User: The target is Mytilus ribonuclease P/MRP protein subunit POP5: MVRFKNRYLVCEVVTESRKPEFTQMDFLHCLKDAVSKYHGDYGTGSIMTSLFVKYFNQETGIIIVRVKRGCHLMIQSTLTFMTKVKDCEVMLHTIHIGGTLKSCQKFLIRYHQKQLAISLKQCKTKEEKTVVGKAVKRSDAIVKASNLKKLELNILSDVTWHEYEIQRY

The starting nanobody is: QVQLQESGGGLVQPGGSLRLSCAASGDISSIYNMGWYRQSPGKQRELVATIDSSGYIWHVYSVKGRFTISRENAKNAWYLQMNSLKPEDTGVYYCHAAHYDYDESWGQGTQVTVSS

Modelled complex:
């Protein structure tokens, strides 16, 4: 059985504002600081050199963090304890852990579709239903237009998903 | 592939200084983290300092204020300036590079000995 060297944590950021007002780099730096703060020097060594943010979408609040296998639970707990990124109050939670970016991408497509469908069921006005209905249609278009192989290769080349995000909203 | 070569180790008295250098060659475009590890006699290898591609620097607590990691992109090199050296800093220092695909590159190591 092939064992992947990495684990990818798909994390959702919830903020007081409509969207996070920090960058991917701001988040990585705060996460590295938090790892050092909560886990000290003893447990930090191999994590500090393996910790990387592969994806950050400010519109959806989705972050993907890569770390060496076996260290991902330490990162998951650190994310839970973080309450601020720069001046932005946050709540962070892991919604998926995968062995590949492809697994995370497939999860996110299904996750966005499920969240939009739930929101549509909870709509109480015609205006709310119209907004959610348009978002569901855009999500379906993203799934149909997605090139999973191409996105995986671009992530491996250290290119953010923002550059390849489909602009069909 | 990336090859790493350390230099700058040696014997020094307590309170002295050394500057370690690491030169990288090969496909260096994939490096996202550069660092230094050390291994003292009878102990496991430990991370001393890192600098990532964004410029984020981390030092282990025991060397903060004494050691400074830096990099020189034009030469594909990074350095560890070690000041106020103590006997407990004695060990083999290894240059390290992390690649975004999780392959790692290691130098051969350079001995640092701090003794009176």
């Amino acid at each position: 059985m092939v064992r992947f060297k990495n684990r990818y944590l798909v994390c959702e950021v919830v903020t007081e504002s409509r969207k996070p007002e920090f960058t991917q780099m701001d988040f990585l730096h705060c996460l590295k600081d938090a790892v050092s703060k909560y886990h000290g020097d003893y447990g930090t060594g191999s994590i500090m050199t393996s910790l990387f943010v592969k994806y950050f979408n400010q519109e959806t609040g989705i972050i993907i963090v890569r770390v060496k296998r076996g260290c991902h639970l330490m990162i998951q707990s650190t994310l839970t304890f973080m309450t601020k990124v720069k001046d932005c109050e946050v709540m962070l939670h892991t919604i998926h852990i995968g062995g590949t970016l492809k697994s995370c991408q497939k999860f996110l497509i299904r996750y966005h579709q499920k969240q939009l469908a739930i929101s549509l069921k909870q709509c109480k006005t015609k205006e709310e239903k119209t907004v959610v209905g348009k978002a569901v249609k855009r999500s379906d278009a993203i799934v149909k237009a997605s090139n999973l192989k191409k996105l995986e290769l671009n992530i491996l080349s250290d290119v953010t998903w923002h550059e390849y995000e489909i602009q069909r909203y | 592939q990336v090859q790493l070569q350390e230099s700058g180790g040696g014997l020094v008295q307590p309170g002295g200084s050394l500057r370690l250098s690491c030169a990288a060659s090969g496909d260096i475009s994939s490096i996202y983290n550069m660092g230094w590890y050390r291994q003292s006699p009878g102990k496991q290898r430990e991370l001393v300092a890192t600098i990532d591609s964004s410029g984020y620097i981390w030092h282990v607590y025991s060397v903060k204020g004494r050691f400074t990691i830096s990099r020189e992109n034009a030469k594909n090199a990074w350095y560890l300036q070690m000041n106020s050296l103590k006997p407990e800093d004695t060990g083999v220092y290894y240059c390290h590079a992390a690649h975004y695909d999780y392959d790692e590159s290691w130098g051969q190591g350079t001995q640092v000995t701090v003794s009176s």

How does it sit?

Expert: Numbering runs sequentially along each chain. The binder's CDR2 lies against target helices, with Asp52 pairing with target Lys32, and Tyr56 and Trp58 packing nearby. Binder Tyr32, Tyr100 and Tyr102 meet target Arg66 on a strand, while framework residues touch target Asp41, Gly45 and Thr49. All structures and binding effects here are computed and would need experimental confirmation.

User: Binder Ile31 has no steady contact, Asn33 grazes the target, and Trp58 hydrogen-bonds to target Ser36 and packs on Thr44 and Met48. Does I31L+N33M+W58F strengthen binding?

Expert: No, predicted binding is about the same, so the parent sequence stays. Met33 and Phe58 pack on target Met48, but the pose shifts and the Lys32 salt bridge breaks. Gains may offset losses.

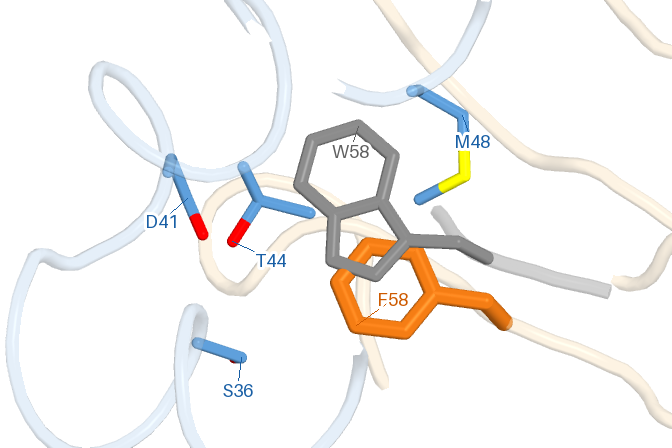
W58F beside target Ser36, Asp41, Thr44 and Met48, with the old side chain gray, the new orange and the target blue. Only one of the repeated predictions is pictured each time, with dashes for its possible hydrogen bonds; the text counts only contacts that most of the models share.

User: Binder Ser54 touches target Met25 and His29, while Tyr56 packs on His29, Lys32 and Asp33, hydrogen-bonding to the last. Briefly: S54N+Y56N+W58Y and binding?

Expert: Predicted binding is severely impaired, with no reliable placement. Asparagine probably cannot cover the helix as Tyr56 does, though the mutations are not separated.

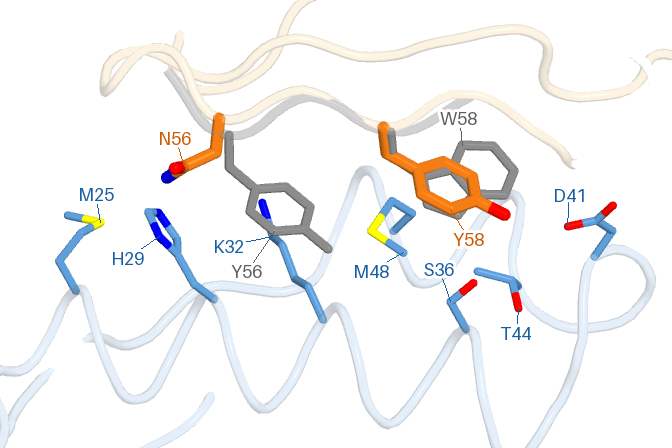
W58Y and Y56N, overlaid on the parent pose, near target His29, Lys32, Ser36 and Met48.

User: Binder Ala98 just brushes target Thr49. Does W58F+A98E improve complementarity?

Expert: No, predicted binding worsens greatly, and the pose becomes uncertain. Phe58 was tolerated earlier, so suspicion falls on Glu98, which may force a charge into a tight space.

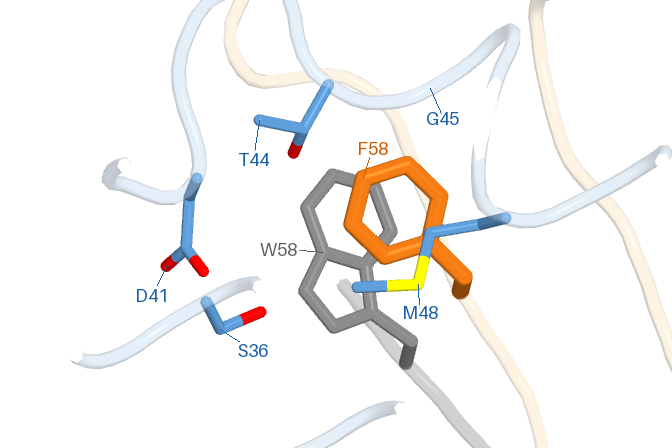
W58F near target Ser36, Asp41, Thr44 and Met48.

User: Binder Asn33 lightly touches target Lys32, Met48 and Thr49. What's the binding outcome of N33S+W58Y+A98E?

Expert: A large predicted reduction. Tyr58 hydrogen-bonds to target Asp41, but the binder shifts and its Tyr32 loses a bond to the Thr49 backbone. Glu98 finds no charged partner and is again suspect.

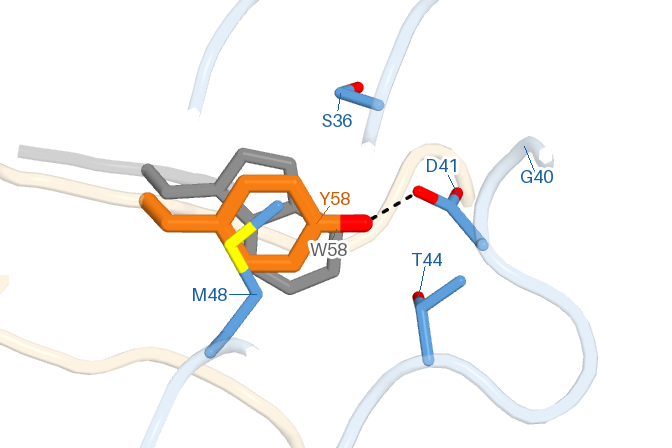
W58Y near target Ser36, Asp41, Thr44 and Met48.

User: Binder Tyr56 lies across the target helix, and Asp101 grazes target Arg66. Does Y56K+D101S bind more strongly than the parent sequence?

Expert: No, predicted binding weakens sharply, without a dependable pose. Lysine might pair with target Asp33, but it lacks a flat ring and brings positive charge near Lys32.

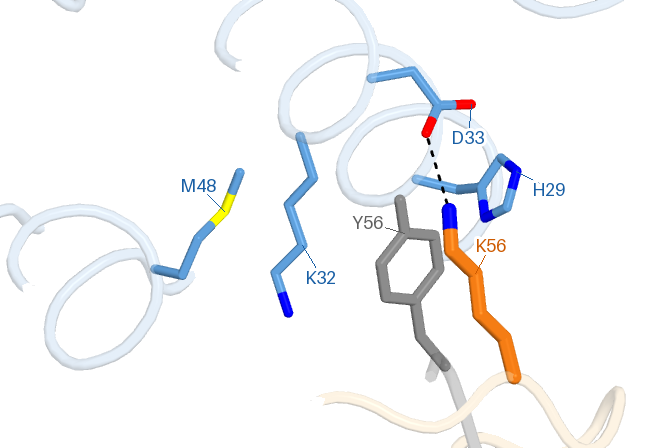
Y56K near target His29, Lys32 and Asp33.

User: Binder Glu104 makes only slight contact with target Lys68. Briefly: Y56V+E104D and binding?

Expert: The prediction is far worse, and the binder has no clear position. Valine is hydrophobic, but probably too short to replace the ring, and cannot hydrogen-bond through its side chain.

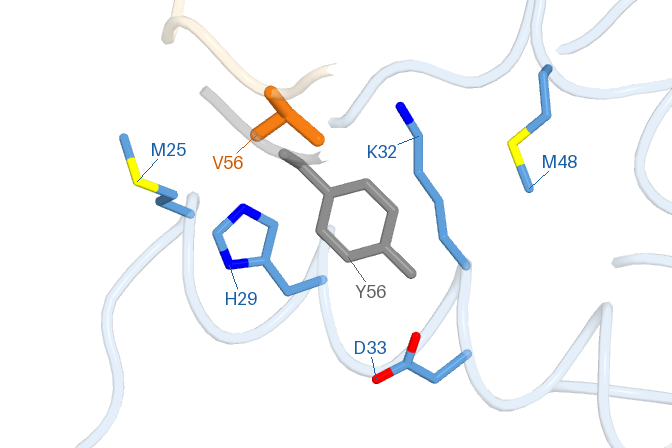
Y56V near target His29, Lys32 and Asp33.

User: Binder Trp58 bonds to target Ser36, and Asp103 skims target Lys5. Does W58Y+D103A improve complementarity?

Expert: Yes, predicted binding improves, and this mutant becomes the parent sequence. Tyr58 hydrogen-bonds to both target Ser36 and Asp41 while still packing on Thr44 and Met48. Its hydroxyl plausibly suits this partly polar patch. Ala103 makes no steady contact, but may contribute to the shifted pose, in which binder Tyr32 and Tyr37 bond to the backbones of target Leu51 and Gly45, respectively.

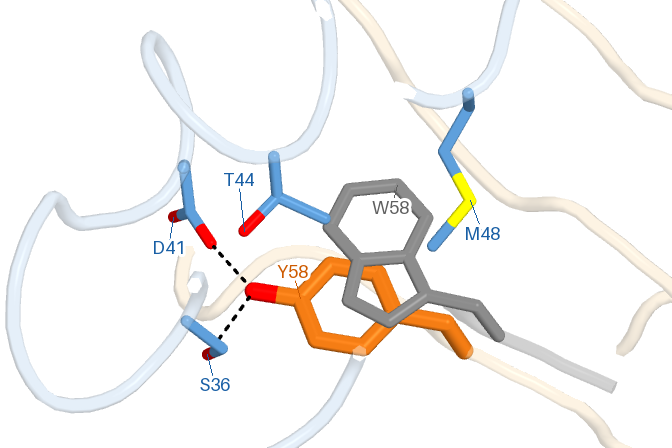
W58Y beside target Ser36, Asp41, Thr44 and Met48.

User: Binder Glu104 now packs on target Thr49 and forms a salt bridge with Lys68, while Tyr56 and Asp101 keep their contacts. What's the binding outcome of Y56I+D101T+E104D?

Expert: A steep predicted drop, with no trustworthy pose. Isoleucine's bulk may be a poor substitute for an aromatic face, though the CDR3 mutations could also matter.

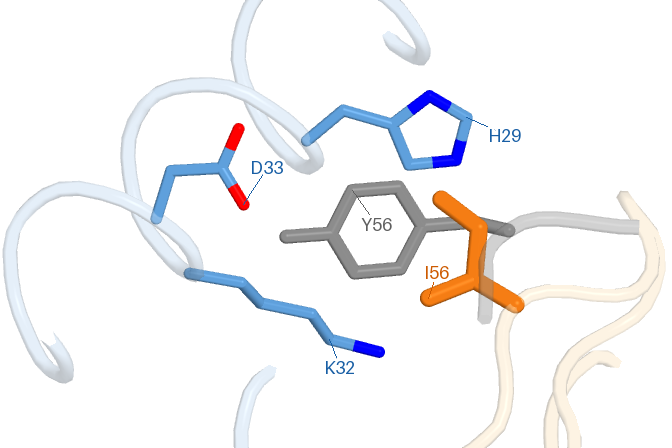
Y56I near target His29, Lys32 and Asp33.

User: Binder Ser54 bonds to target His29, Tyr100 packs on target Phe52 and Trp161, and Glu104 pairs with Lys68. Does S54G+Y100F+E104D strengthen binding?

Expert: Yes, stronger binding is predicted, and all three mutations carry forward. Phe100 keeps target Phe52 and a backbone bond to Arg66, while Gly54 and Asp104 lose their predecessors' firm contacts. These changes hardly explain the gain. A shifted pose may help, since binder Tyr56 adds a bond to the target's Asp33 backbone.

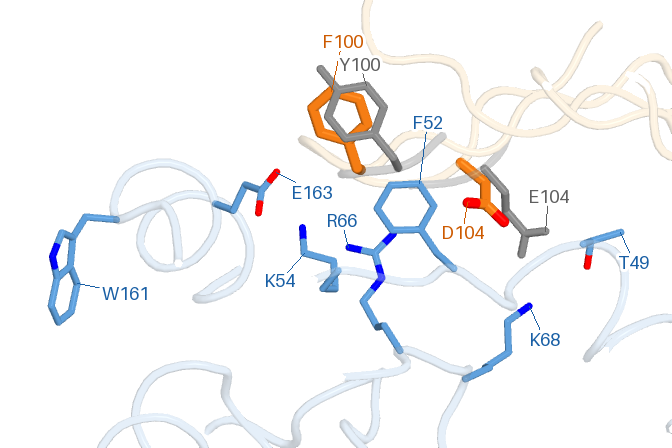
Y100F and E104D near target Phe52, Arg66, Lys68 and Trp161.

User: Binder Phe100 rests on target Phe52, while Tyr102 and Asp104 have no lasting contacts. Briefly: F100K+Y102V+D104E and binding?

Expert: Predicted binding improves, giving a new parent sequence. Lys100 retains the Phe52 and Arg66 contacts. Val102 packs on target Phe4, Asn6 and Arg66, and the longer Glu104 regains the Lys68 salt bridge. Val102 and Glu104 also form backbone-to-backbone hydrogen bonds with target Phe4 and Val2, respectively. Valine favors extended backbones and may encourage this strand-like pairing, though its effect is not isolated.

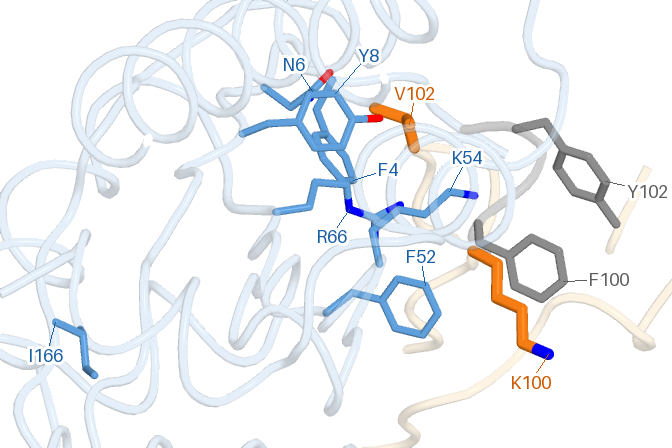
F100K and Y102V near target Phe4, Asn6, Phe52 and Arg66.

User: Binder Asp52 bonds to target His29 and Lys32, Ser53 grazes Met25, and Lys100 packs on Phe52. Does D52Y+S53D+K100L improve complementarity?

Expert: No, predicted binding is much worse, and no convincing pose emerges. Tyr52 removes the charge partner of target Lys32 and may crowd the helix.

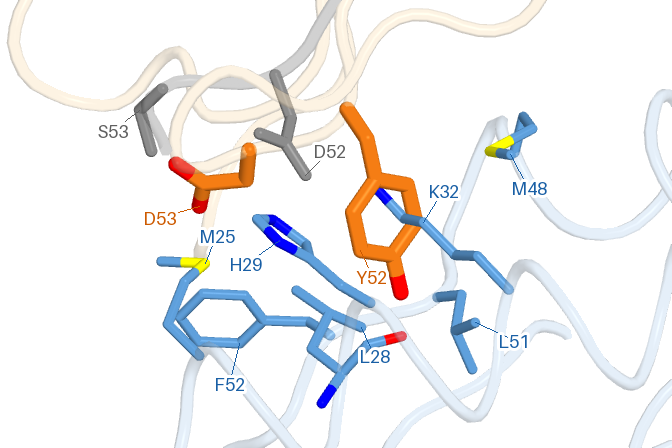
D52Y and S53D, overlaid on the parent pose, near target Met25, His29 and Lys32.

User: Binder Ala98 brushes target Met48 and Thr49, and Val102 lies along target Phe4. What's the binding outcome of A98E+V102Y?

Expert: A large predicted loss. The pose moves, and Tyr102 meets target Lys54, Arg66 and Trp161 but abandons Phe4. Binder Tyr32 loses its bonds to the target backbone. Either the larger ring or Glu98 could be displacing the loop.

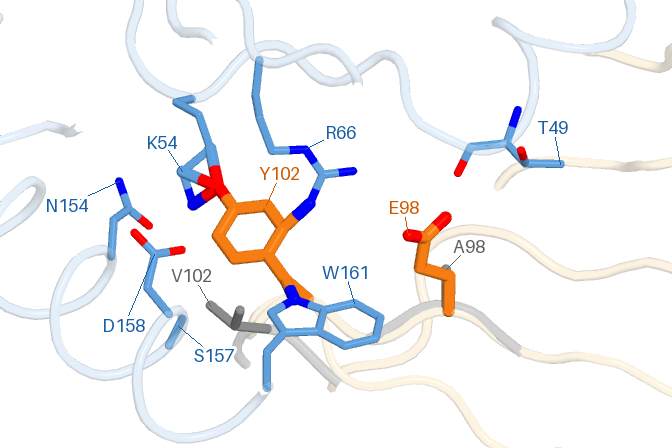
V102Y and A98E, with the old binder overlaid on the new pose, near target Thr49, Lys54, Arg66 and Trp161.

User: Binder Tyr32 hydrogen-bonds to target Arg66 and the Ser50 and Leu51 backbones, and packs on Leu51 and Phe52. Gly54 skims Met25 and His29, and Lys100 touches Phe52. Does Y32M+G54F+K100D strengthen binding?

Expert: No, predicted binding falls substantially. Met32 keeps only target Phe52, Asp100 loses that packing, and Phe54 rests on Met25. Losing the tyrosine's hydrogen bonds is a likely contributor.

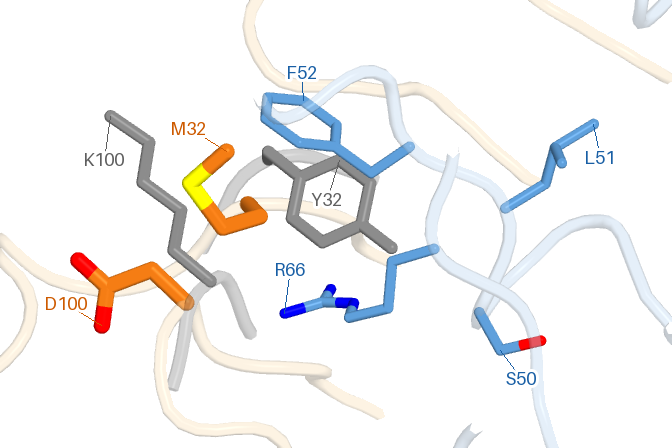
Y32M and K100D near target Ser50, Leu51, Phe52 and Arg66.

User: Binder Tyr58 bonds to target Ser36 and Asp41, whereas Gly54 and Asp101 touch only lightly. Briefly: G54F+Y58A+D101A and binding?

Expert: Heavily impaired, by prediction. Phe54 reaches target Met25, but Ala58 scarcely meets Thr44 and Met48, and Ala101 loses its slight Arg66 contact. Removing both ring and hydroxyl probably leaves the helical patch poorly filled.

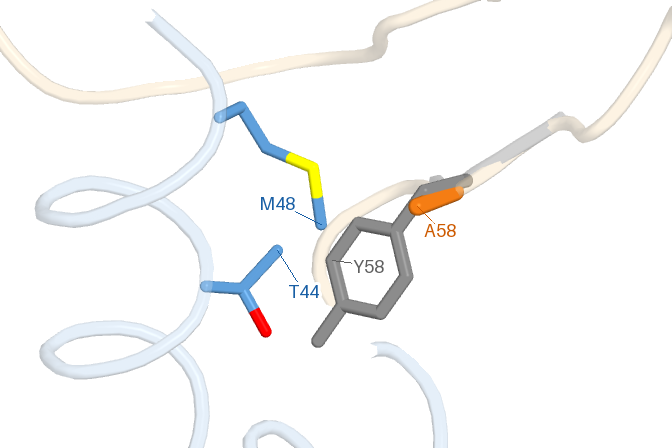
Y58A, with the old binder overlaid on the new pose, near target Thr44 and Met48.

User: Binder Tyr32 holds its hydrogen-bond network, Asn33 bonds to the target's Met48 backbone, and Gly54 sits near Met25. Does Y32F+N33M+G54E improve complementarity?

Expert: No, predicted binding worsens greatly. Phe32, Met33 and Glu54 pack on target Phe52, Met48 and Met25, respectively, but the hydrogen bonds from binder positions 32 and 33 vanish, as does the Lys32 salt bridge. Packing apparently cannot replace these polar contacts.

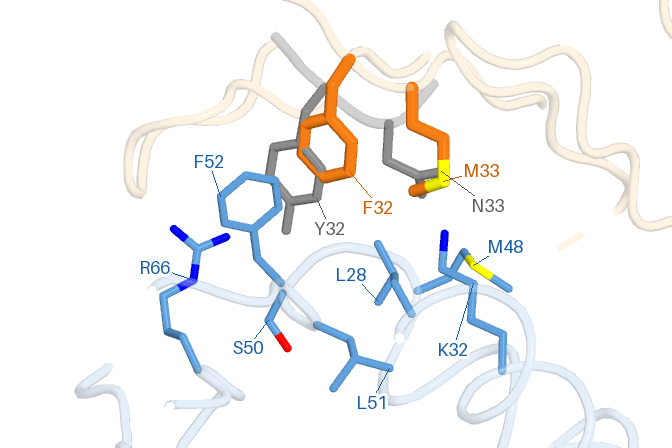
Y32F and N33M near target Met48, Ser50, Leu51, Phe52 and Arg66.

User: Binder Tyr58 bridges target Ser36 and Asp41, Lys100 lies on Phe52, and Ser105 grazes Met1. What's the binding outcome of Y58F+K100F+S105A?

Expert: A predicted reduction, so the parent sequence stays. Phe100 keeps the same contacts and Ala105 packs on target Met1. Phe58 packs broadly but loses both hydrogen bonds, which suggests the hydroxyl matters. Binder Tyr32 also loses its hold on target Ser50 and Leu51.

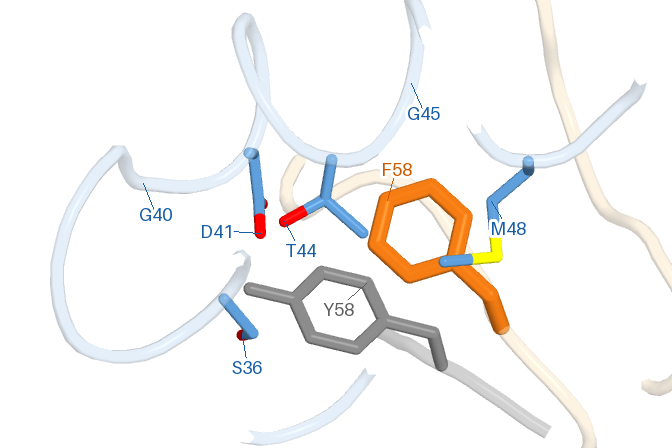
Y58F near target Ser36, Asp41, Thr44 and Met48.

User: Binder Tyr56 packs along the helix and bonds to target Asp33 and its backbone, while Asp101 brushes Arg66. Does Y56T+D101Q strengthen binding?

Expert: No, predicted binding is far weaker, and the pose is unresolved. Threonine keeps a hydroxyl but probably lacks the reach and packing surface.

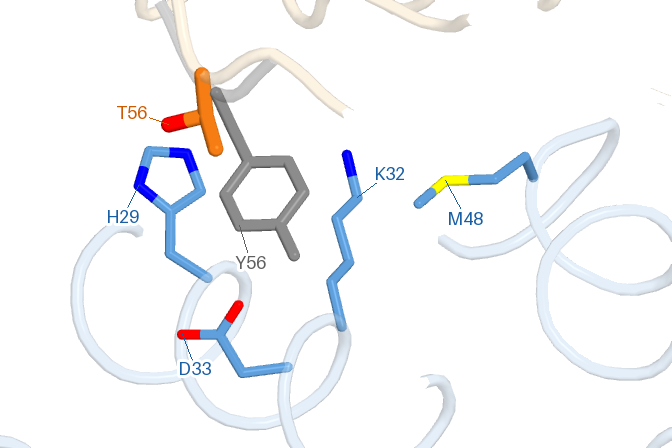
Y56T, overlaid on the parent pose, near target His29, Lys32 and Asp33.

User: Which design comes out best, and what does this target want?

Expert: The best carries S54G+W58Y+Y100K+Y102V+D103A, with a confidently modelled interface and far better predicted binding than the start: QVQLQESGGGLVQPGGSLRLSCAASGDISSIYNMGWYRQSPGKQRELVATIDSGGYIYHVYSVKGRFTISRENAKNAWYLQMNSLKPEDTGVYYCHAAHKDVAESWGQGTQVTVSS

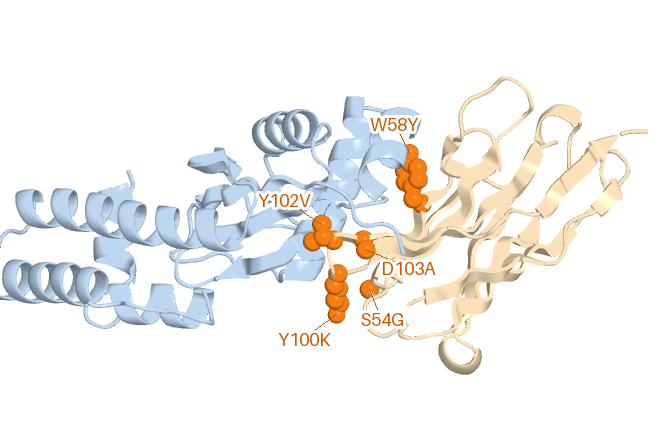
The final complex, with the target pale blue, the binder pale orange and the side chains that differ from the start as orange spheres.

The predictions favor three binder tyrosines that both pack and hydrogen-bond: Tyr32 at target Ser50 to Phe52 and Arg66, Tyr56 at His29, Lys32 and Asp33, and Tyr58 at Ser36, Asp41 and Thr44. They also favor binder Asp52 opposite target Lys32, and a CDR3 running along the target's N-terminus, with compact Val102 at Phe4 and Glu104 reaching Lys68. Binder position 100 holds target Phe52 and Arg66 with either lysine or an aromatic residue.

They disfavor non-aromatic replacements for binder Tyr56, loss of the hydroxyl at 32 or, in the final pose, at 58, glutamate at 98, and anything larger than serine at 54. Every mutant replacing binder Asp101 also fares badly, though each alters Tyr56 or Tyr58 too. Since all mutations come in groups, these preferences remain inferences.